The starting design was a 94-residue minibinder modelled against an octanoyltransferase from Alphaproteobacteria. It sat with the edge of its fourth strand paired to a strand of the target and its second helix lying alongside. All structures and effects on binding described here were computed rather than measured, and they may be mistaken.

Target sequence: MMSTKISTQFVRTLFVPYLDAVYEMELHVDAIIHKGGHDKIWFLEHESVYTKGSSAKEADLLNPIFPVYETGRGGQFTYHGPGQLMVYCIFDLHRYKKDIKAYIQALEKWIILFLKELRIDAFVHDGHVGVWVMHKGCKKKIAAIGVRLKKWVAWHGFCLNINPDLSHYQGIVPCGIKDAGVTSLSELGIKVSRESVEDMLQMTFQEIDFFNV

Starting design: MSFESFVLIPENAKNSDIADDLIDFVRSEYGLPREFLDNDGGSRFLSVRELDDSPTPQFLITARDDLMDVLNEFLDRLEEDGEDYEIDFVDPDR

This is the structural model for those sequences.
């Protein structure tokens, strides 16, 4: 007997207002829970915002020059804005493995594999979520991961710094890590378009064992 | 030993029973004594801390890595029982 697979839908949008994106994700999560909708990977950018995750501390909000939204995603404060690629991942984990840790590790492996294709050695920082590189002798975060889960449907996902204005991070303590910085592909000397990054992420996604069931 | 952190958000905002149920489930599955948590909701296996600044009850759970299969089973039982909750994965507090 042949099983029927629901394929992952890849969607690319230029810019989406932050609250609109959150609302669309929640509608899609509801559709998956009640109607069996497709898994989705949604590529987009936001105009500059700060977001406050569920474990954020008020002391980490320093000098915010952009709107601050309280979110339902995991994590602390972060920045989103032009040059940062949002990769919203909406997956029904019943279709793969009902294992929260394995899912997070799959996102980390995917980002690391993508960066390896750009000849960038990246790693997971023990005790911290996200993907890190060494730059000028310091550990710096290049991708931030935040996941929310309801009835084994995951949403939010990760963001990747292509070429944002990194000075915008000065309004917050990013991810609650006071002695660690952030970086970008541009700061590492990698000149690549958003479209090329999206294509490479879509290609490398196919290699991640967690999603190949 | 590695730890994983997440925030457990019961959908019924005033109900903290789901956090107590998690503690009891972990205790039962590991055969731990009833008093295995300290007064601050922590042990070397599991730490549970209510987040102060949330308008609804939210619990920061930090669990030793070898408890993750037990936590996955707990979440599976919540779904089977029709309980509504949300989980945010976060960095552990320092």

In the strand pairing, binder Ile87 and Phe89 formed backbone hydrogen bonds with target Leu149 and Val147. Binder Leu75 and Phe89 covered a hydrophobic patch comprising target Ile100, Ile104 and Trp152. Around it, acidic binder residues formed salt bridges with target Lys98, Lys101, Arg148 and Lys151. Each variant was compared with the best design at that point, termed the parent sequence.

The predicted effect of Q58L/L75Y/D76F/D88W on binding was detrimental, and no reliable pose was obtained. In the parent, binder Asp76 and Asp88 had paired with target Lys98 and Arg148, and aromatic side chains could supply neither charge. Tyrosine may also have been too bulky for the place Leu75 occupied against target Ile100 and Trp152.

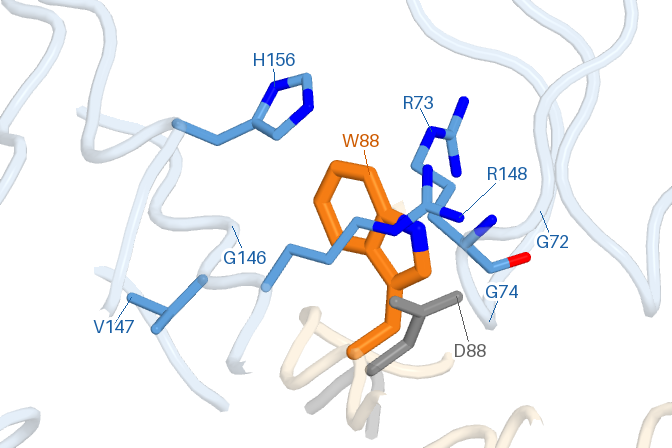
D88W beside target Arg73, Gly74 and Arg148, with the old side chain in gray, the new one in orange and target residues in blue. Only one of the repeated predictions is pictured each time, with dashes for its possible hydrogen bonds; only those that persist from model to model count as bonds in the text.

The N72S/L75R/D84Q variant was expected to bind much less tightly than the parent sequence, and its placement was uncertain. L75R put a charge where leucine had met the hydrophobic patch, a plausible source of the loss. The variant also shortened binder Asn72, which had hydrogen-bonded to target Asp99 and the Ile100 backbone, and removed the charge that binder Asp84 had offered target Lys151.

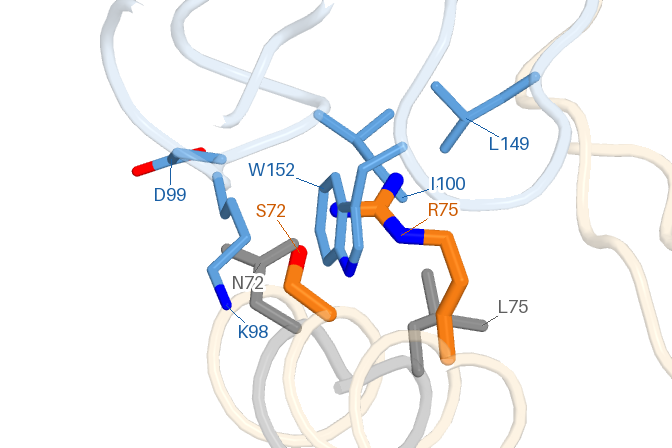
N72S and L75R overlaid on the parent's pose, near target Asp99, Ile100 and Trp152.

E79I/I87R/F89K seemed, in the model, to bind far more weakly than the parent. No dependable complex emerged. Both strand-pairing residues had become long cations, probably a poor match for a nonpolar surface on which Phe89 had touched target Ile100 and Ile104. Isoleucine also could not reproduce the hydrogen bond from binder Glu79 to target His94.

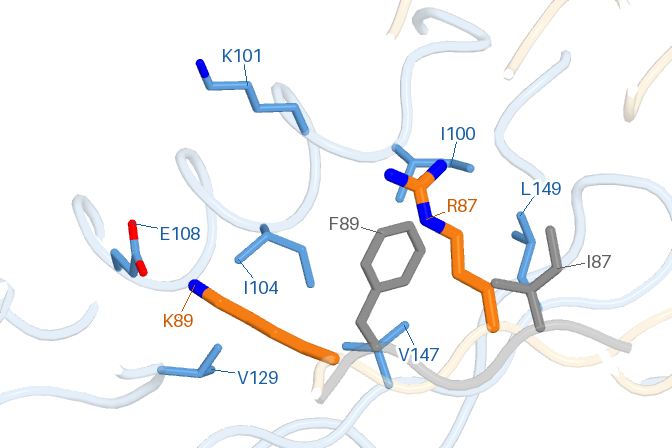
F89K and I87R overlaid on the parent's pose, near target Ile100, Ile104, Val147 and Leu149.

When N72E/E79S/D93S was assessed against the parent, its predicted binding was judged much worse, with no well-defined pose. Glutamate at binder position 72 would have faced target Asp99, possibly replacing a hydrogen bond with repulsion. Serine at 79 was probably too short to reach target His94, while binder Asp93 had only grazed the target.

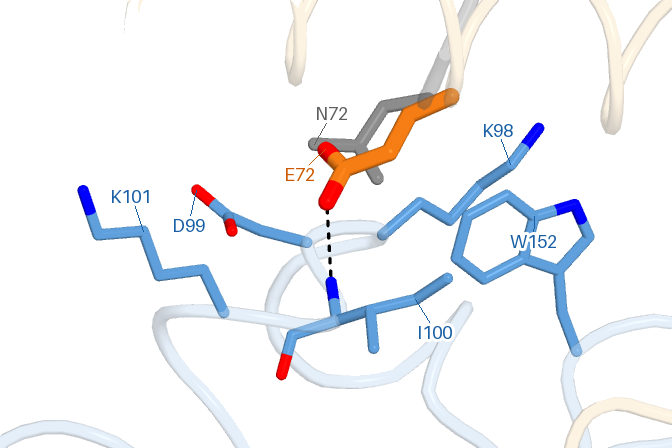
N72E near target Lys98, Asp99, Ile100 and Trp152.

Carrying D65E/L75Y/I87Q/R94Q, the modelled complex appeared far less stable than that of the parent and had no settled geometry. D65E preserved the charge that had paired with target Lys101, and binder Arg94 had made no persistent contact. The likelier causes were therefore the bulky tyrosine at 75 and the polar glutamine at 87, both beside the hydrophobic patch.

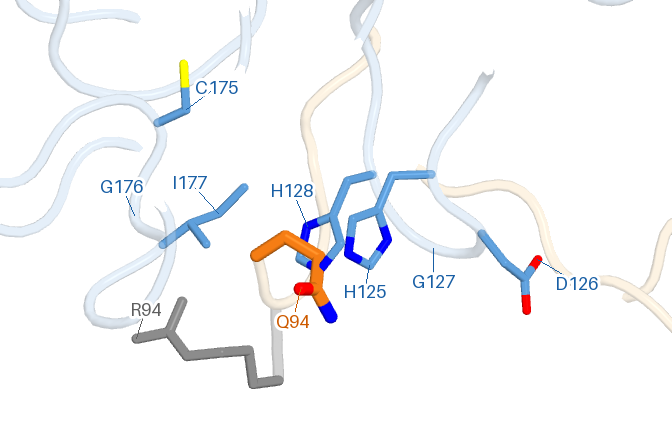
R94Q overlaid on the parent's pose, near target His128, Cys175 and Ile177.

The computed effect of S2H/V7S/D84W/D88N was strongly detrimental, and the binder could not be placed with confidence. The changes removed the charges that binder Asp84 and Asp88 had presented to target Lys151 and Arg148. Serine also replaced binder Val7, which had rested on target Ser54, and may have weakened the first strand. These effects could not be separated.

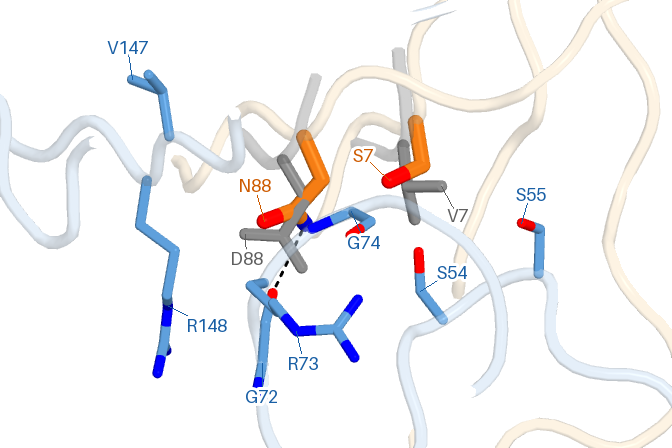
D88N and V7S near target Ser54, Arg73, Gly74 and Arg148.

The V7T/Q58T/F89L/D91E variant was predicted to bind about as well as the parent sequence, which was retained. Binder Leu89 kept the backbone bond to target Val147 and the contact with Ile104, and exchanged Ile100 for Val129 and Val147, suggesting that an aromatic ring was not required. The longer binder Glu91 added a salt bridge to target Lys141, whereas Thr7 and Thr58 made little or no contact.

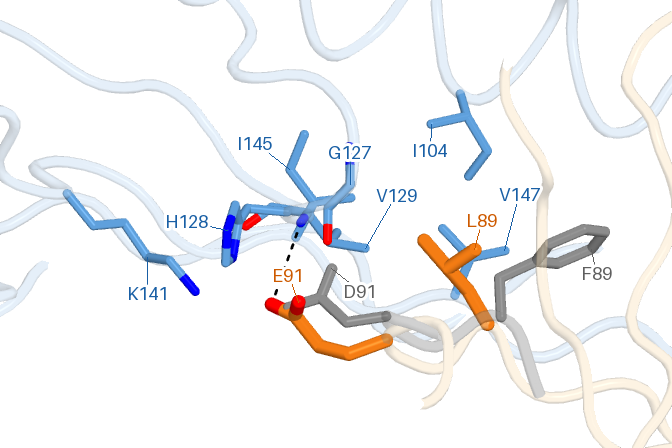
D91E and F89L near target Ile104, Val129, Lys141 and Val147.

The model suggested that E86N/D88K/D91Y/R94Y bound about as strongly as the parent, and it was not adopted. Both salt bridges to target Arg148 disappeared, although binder Lys88 still lay against that residue. Binder Tyr91 packed against target Ile104 and Val129, Tyr94 reached target Ile177, and binder Glu4 paired with target Lys101. These gains may have offset the losses, so charge pairing with Arg148 did not appear indispensable.

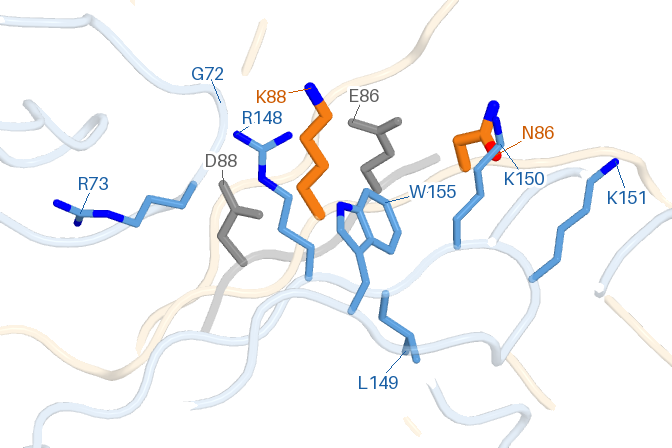
D88K and E86N near target Gly72, Arg148 and Lys150.

D53Y/D76E/I87Y was compared with the parent, and its computed binding was judged much worse. It yielded no trustworthy pose. Binder Asp53 had lacked a stable contact, and D76E kept the charge facing target Lys98. The more suspect change was I87Y, which may have crowded the pairing with target Leu149.

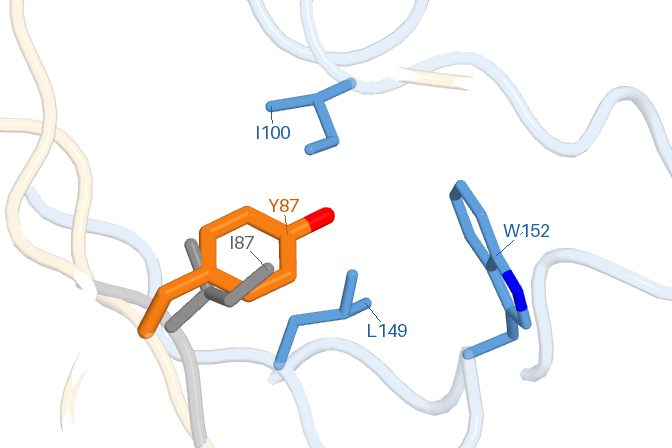
I87Y near target Ile100, Leu149 and Trp152.

With S54Y/D76T/D88E, the predicted complex appeared more stable, and this variant became the parent sequence. Binder Glu88 kept the salt bridge to target Arg148 and, one methylene longer than aspartate, also hydrogen-bonded to the backbone of target Arg73 and Gly74. Binder Tyr54 gained a contact with the target's own Ser54. These additions apparently outweighed the loss of the bridge from binder position 76 to target Lys98 and of the contacts between binder Asp91 and target Val129.

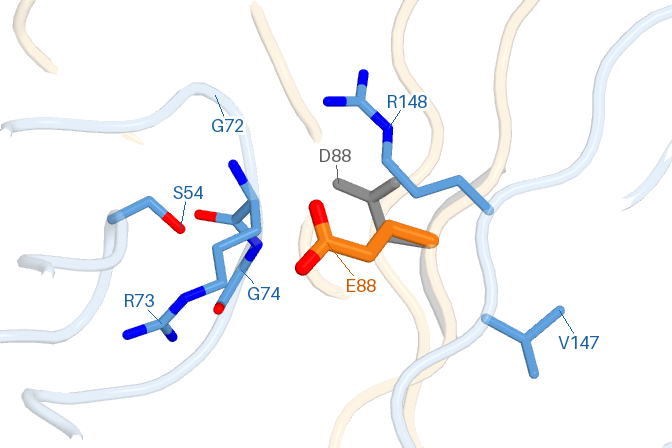
D88E near target Arg73, Gly74 and Arg148.

The predicted effect of F3Y/S28A/I87L was neutral, leaving the parent unchanged. Binder Leu87 preserved the backbone bond to target Leu149 and added packing against Ile100 and Leu149, but binder Glu88 lost its salt bridge to target Arg148. Neither Tyr3 nor Ala28 of the binder engaged the target steadily.

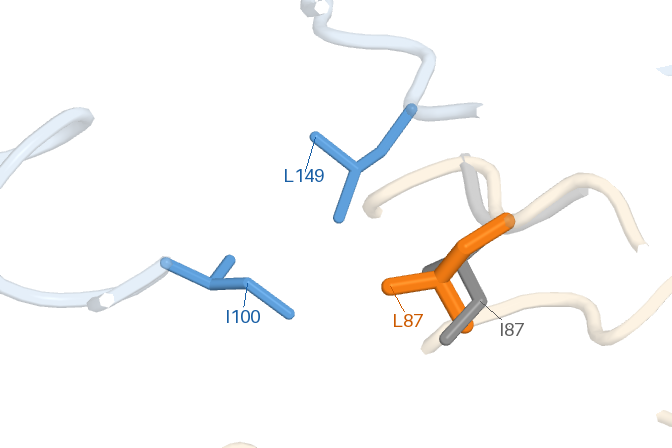
I87L beside target Ile100 and Leu149.

The N72R/E79D/D91E variant was expected to bind far less tightly than the parent, and no reliable pose was found. D91E had been tolerated earlier, which pointed toward the other two changes. Arginine may have been too large for the site of binder Asn72, between target Asp99, Ile100 and Trp152. Aspartate at 79 may have fallen short of target His94.

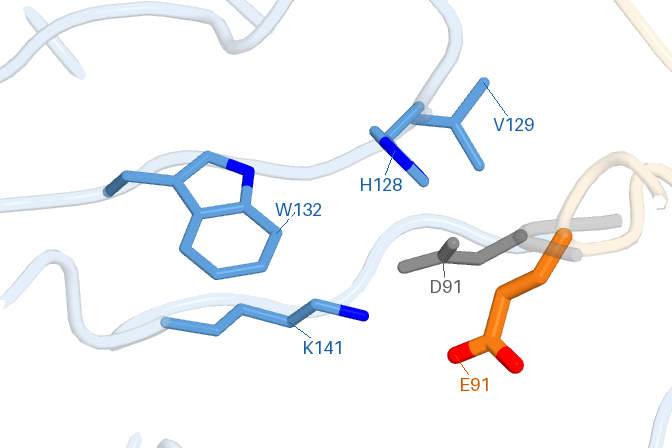
D91E overlaid on the parent's pose, near target His128, Val129 and Lys141.

In the model, V7I/Y85W/F89L seemed to bind much more strongly than the parent sequence, and replaced it. Binder Tyr85 had only brushed the target, whereas the larger Trp85 packed against target Leu149 and Trp152. Binder Leu89 moved from target Ile100 toward Val129, and binder Phe6 now lay against Ile100 and Ile104, perhaps using space freed by the smaller leucine. Binder Ile7 remained peripheral, and a few contacts were lost, including that of binder Leu75 with target Ile100. Since F89L had also appeared in a neutral variant, Trp85 was a plausible contributor, but no change was tested alone.

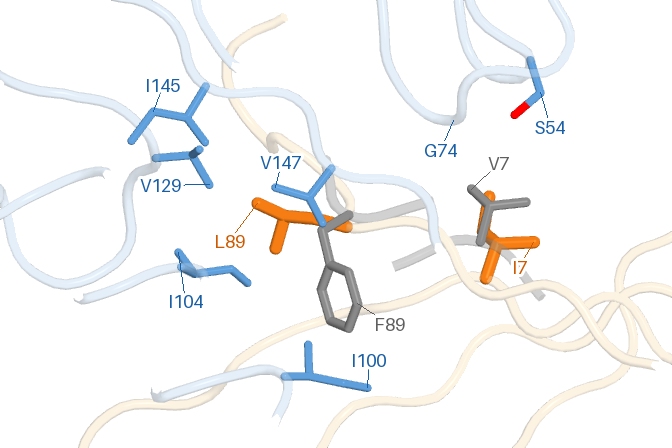
F89L and V7I near target Ser54, Ile100, Ile104, Val129 and Val147.

Assessed against this parent, F3Y/I9A/I87L was judged equivalent in predicted binding and was not carried forward. Binder Leu87 made the same contacts with target Ile100 and Leu149 that Ile87 now made. Positions 3 and 9 of the binder had little or no contact before or after.

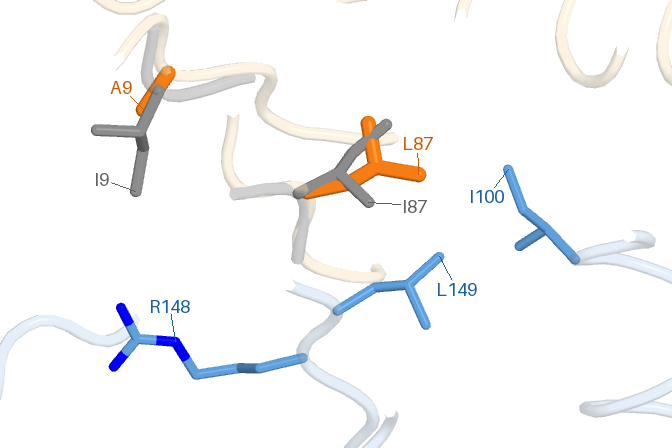
I87L and I9A near target Ile100, Arg148 and Leu149.

Carrying P10M/E11N/N72S/I87L, the modelled complex appeared more stable, and the variant became the new parent. Binder Ser72 gave up target Asp99 but kept the hydrogen bond to the Ile100 backbone and the contact with Trp152, so the earlier failure involving N72S more likely arose from its companion changes. Leu87 kept its contacts. Binder Leu71 and Leu89 gained packing against target Ile100 and Val147, respectively, while binder Asp84 lost its bridge to target Lys151. Binder Met10 and Asn11 made no steady contact, so any contribution from them was not explained by the interface.

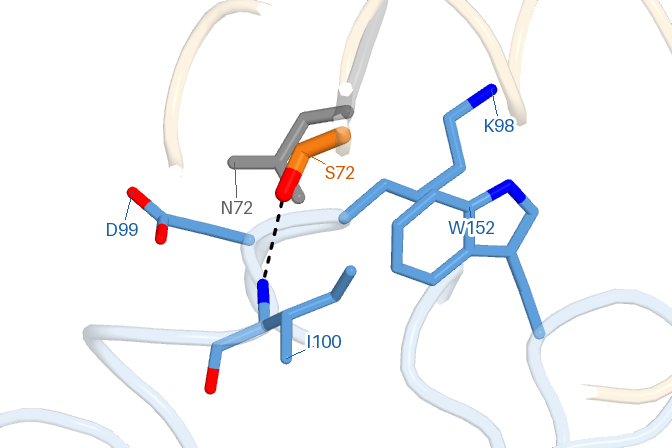
N72S near target Asp99, Ile100 and Trp152.

The computed effect of F6H/Y54F/E86D was strongly detrimental, and the parent was retained. Binder His6 lost the packing that Phe6 had made against target Ile100 and Ile104, probably the main cost of placing a more polar ring there. Binder Asp86 kept the salt bridge to target Arg148 but no longer reached Lys150, and Phe54 lost an already marginal contact. Binder Ser72 and Arg94 also lost contacts, for which the restored bridge from Asp84 to target Lys151 did not appear to compensate.

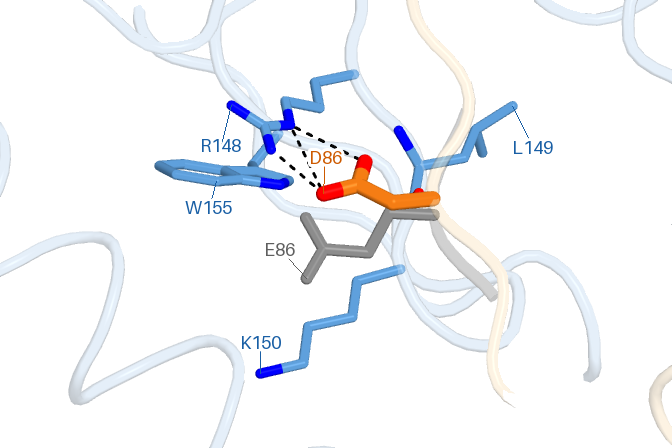
E86D near target Arg148, Lys150 and Trp155.

The best design overall combined S54Y/D76T/D88E, V7I/Y85W/F89L and P10M/E11N/N72S/I87L. It was predicted to bind far better than the starting design, with a confidently modelled interface.

Final design: MSFESFILIMNNAKNSDIADDLIDFVRSEYGLPREFLDNDGGSRFLSVRELDDYPTPQFLITARDDLMDVLSEFLTRLEEDGEDWELELVDPDR

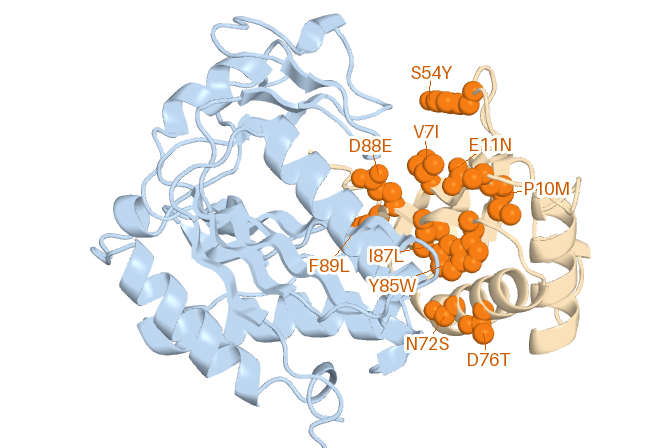
The final complex, with the target in pale blue, the binder in pale orange and side chains that differ from the start as orange spheres.

Overall, the predictions favored a binder strand paired with target Val147 and Leu149, supported by nonpolar coverage of target Ile100, Ile104, Val129 and Trp152. On the binder, this meant phenylalanine at 6, leucine at 75 and 89, leucine or isoleucine at 87, and tryptophan at 85, with Met68 and Leu71 adding to the packing. A small hydrogen-bonding side chain suited binder position 72, facing the target Ile100 backbone. Glutamates suited binder positions 79, toward target His94, and 86 and 88, toward target Arg148 and the nearby Arg73 backbone, although individual salt bridges were often expendable. Because changes were always made in groups, the features to avoid remained inferences: charged or strongly polar side chains at binder positions 75, 87 and 89, tyrosine at 75 or 87, histidine at 6, long charged residues at 72, and shorter side chains at 79.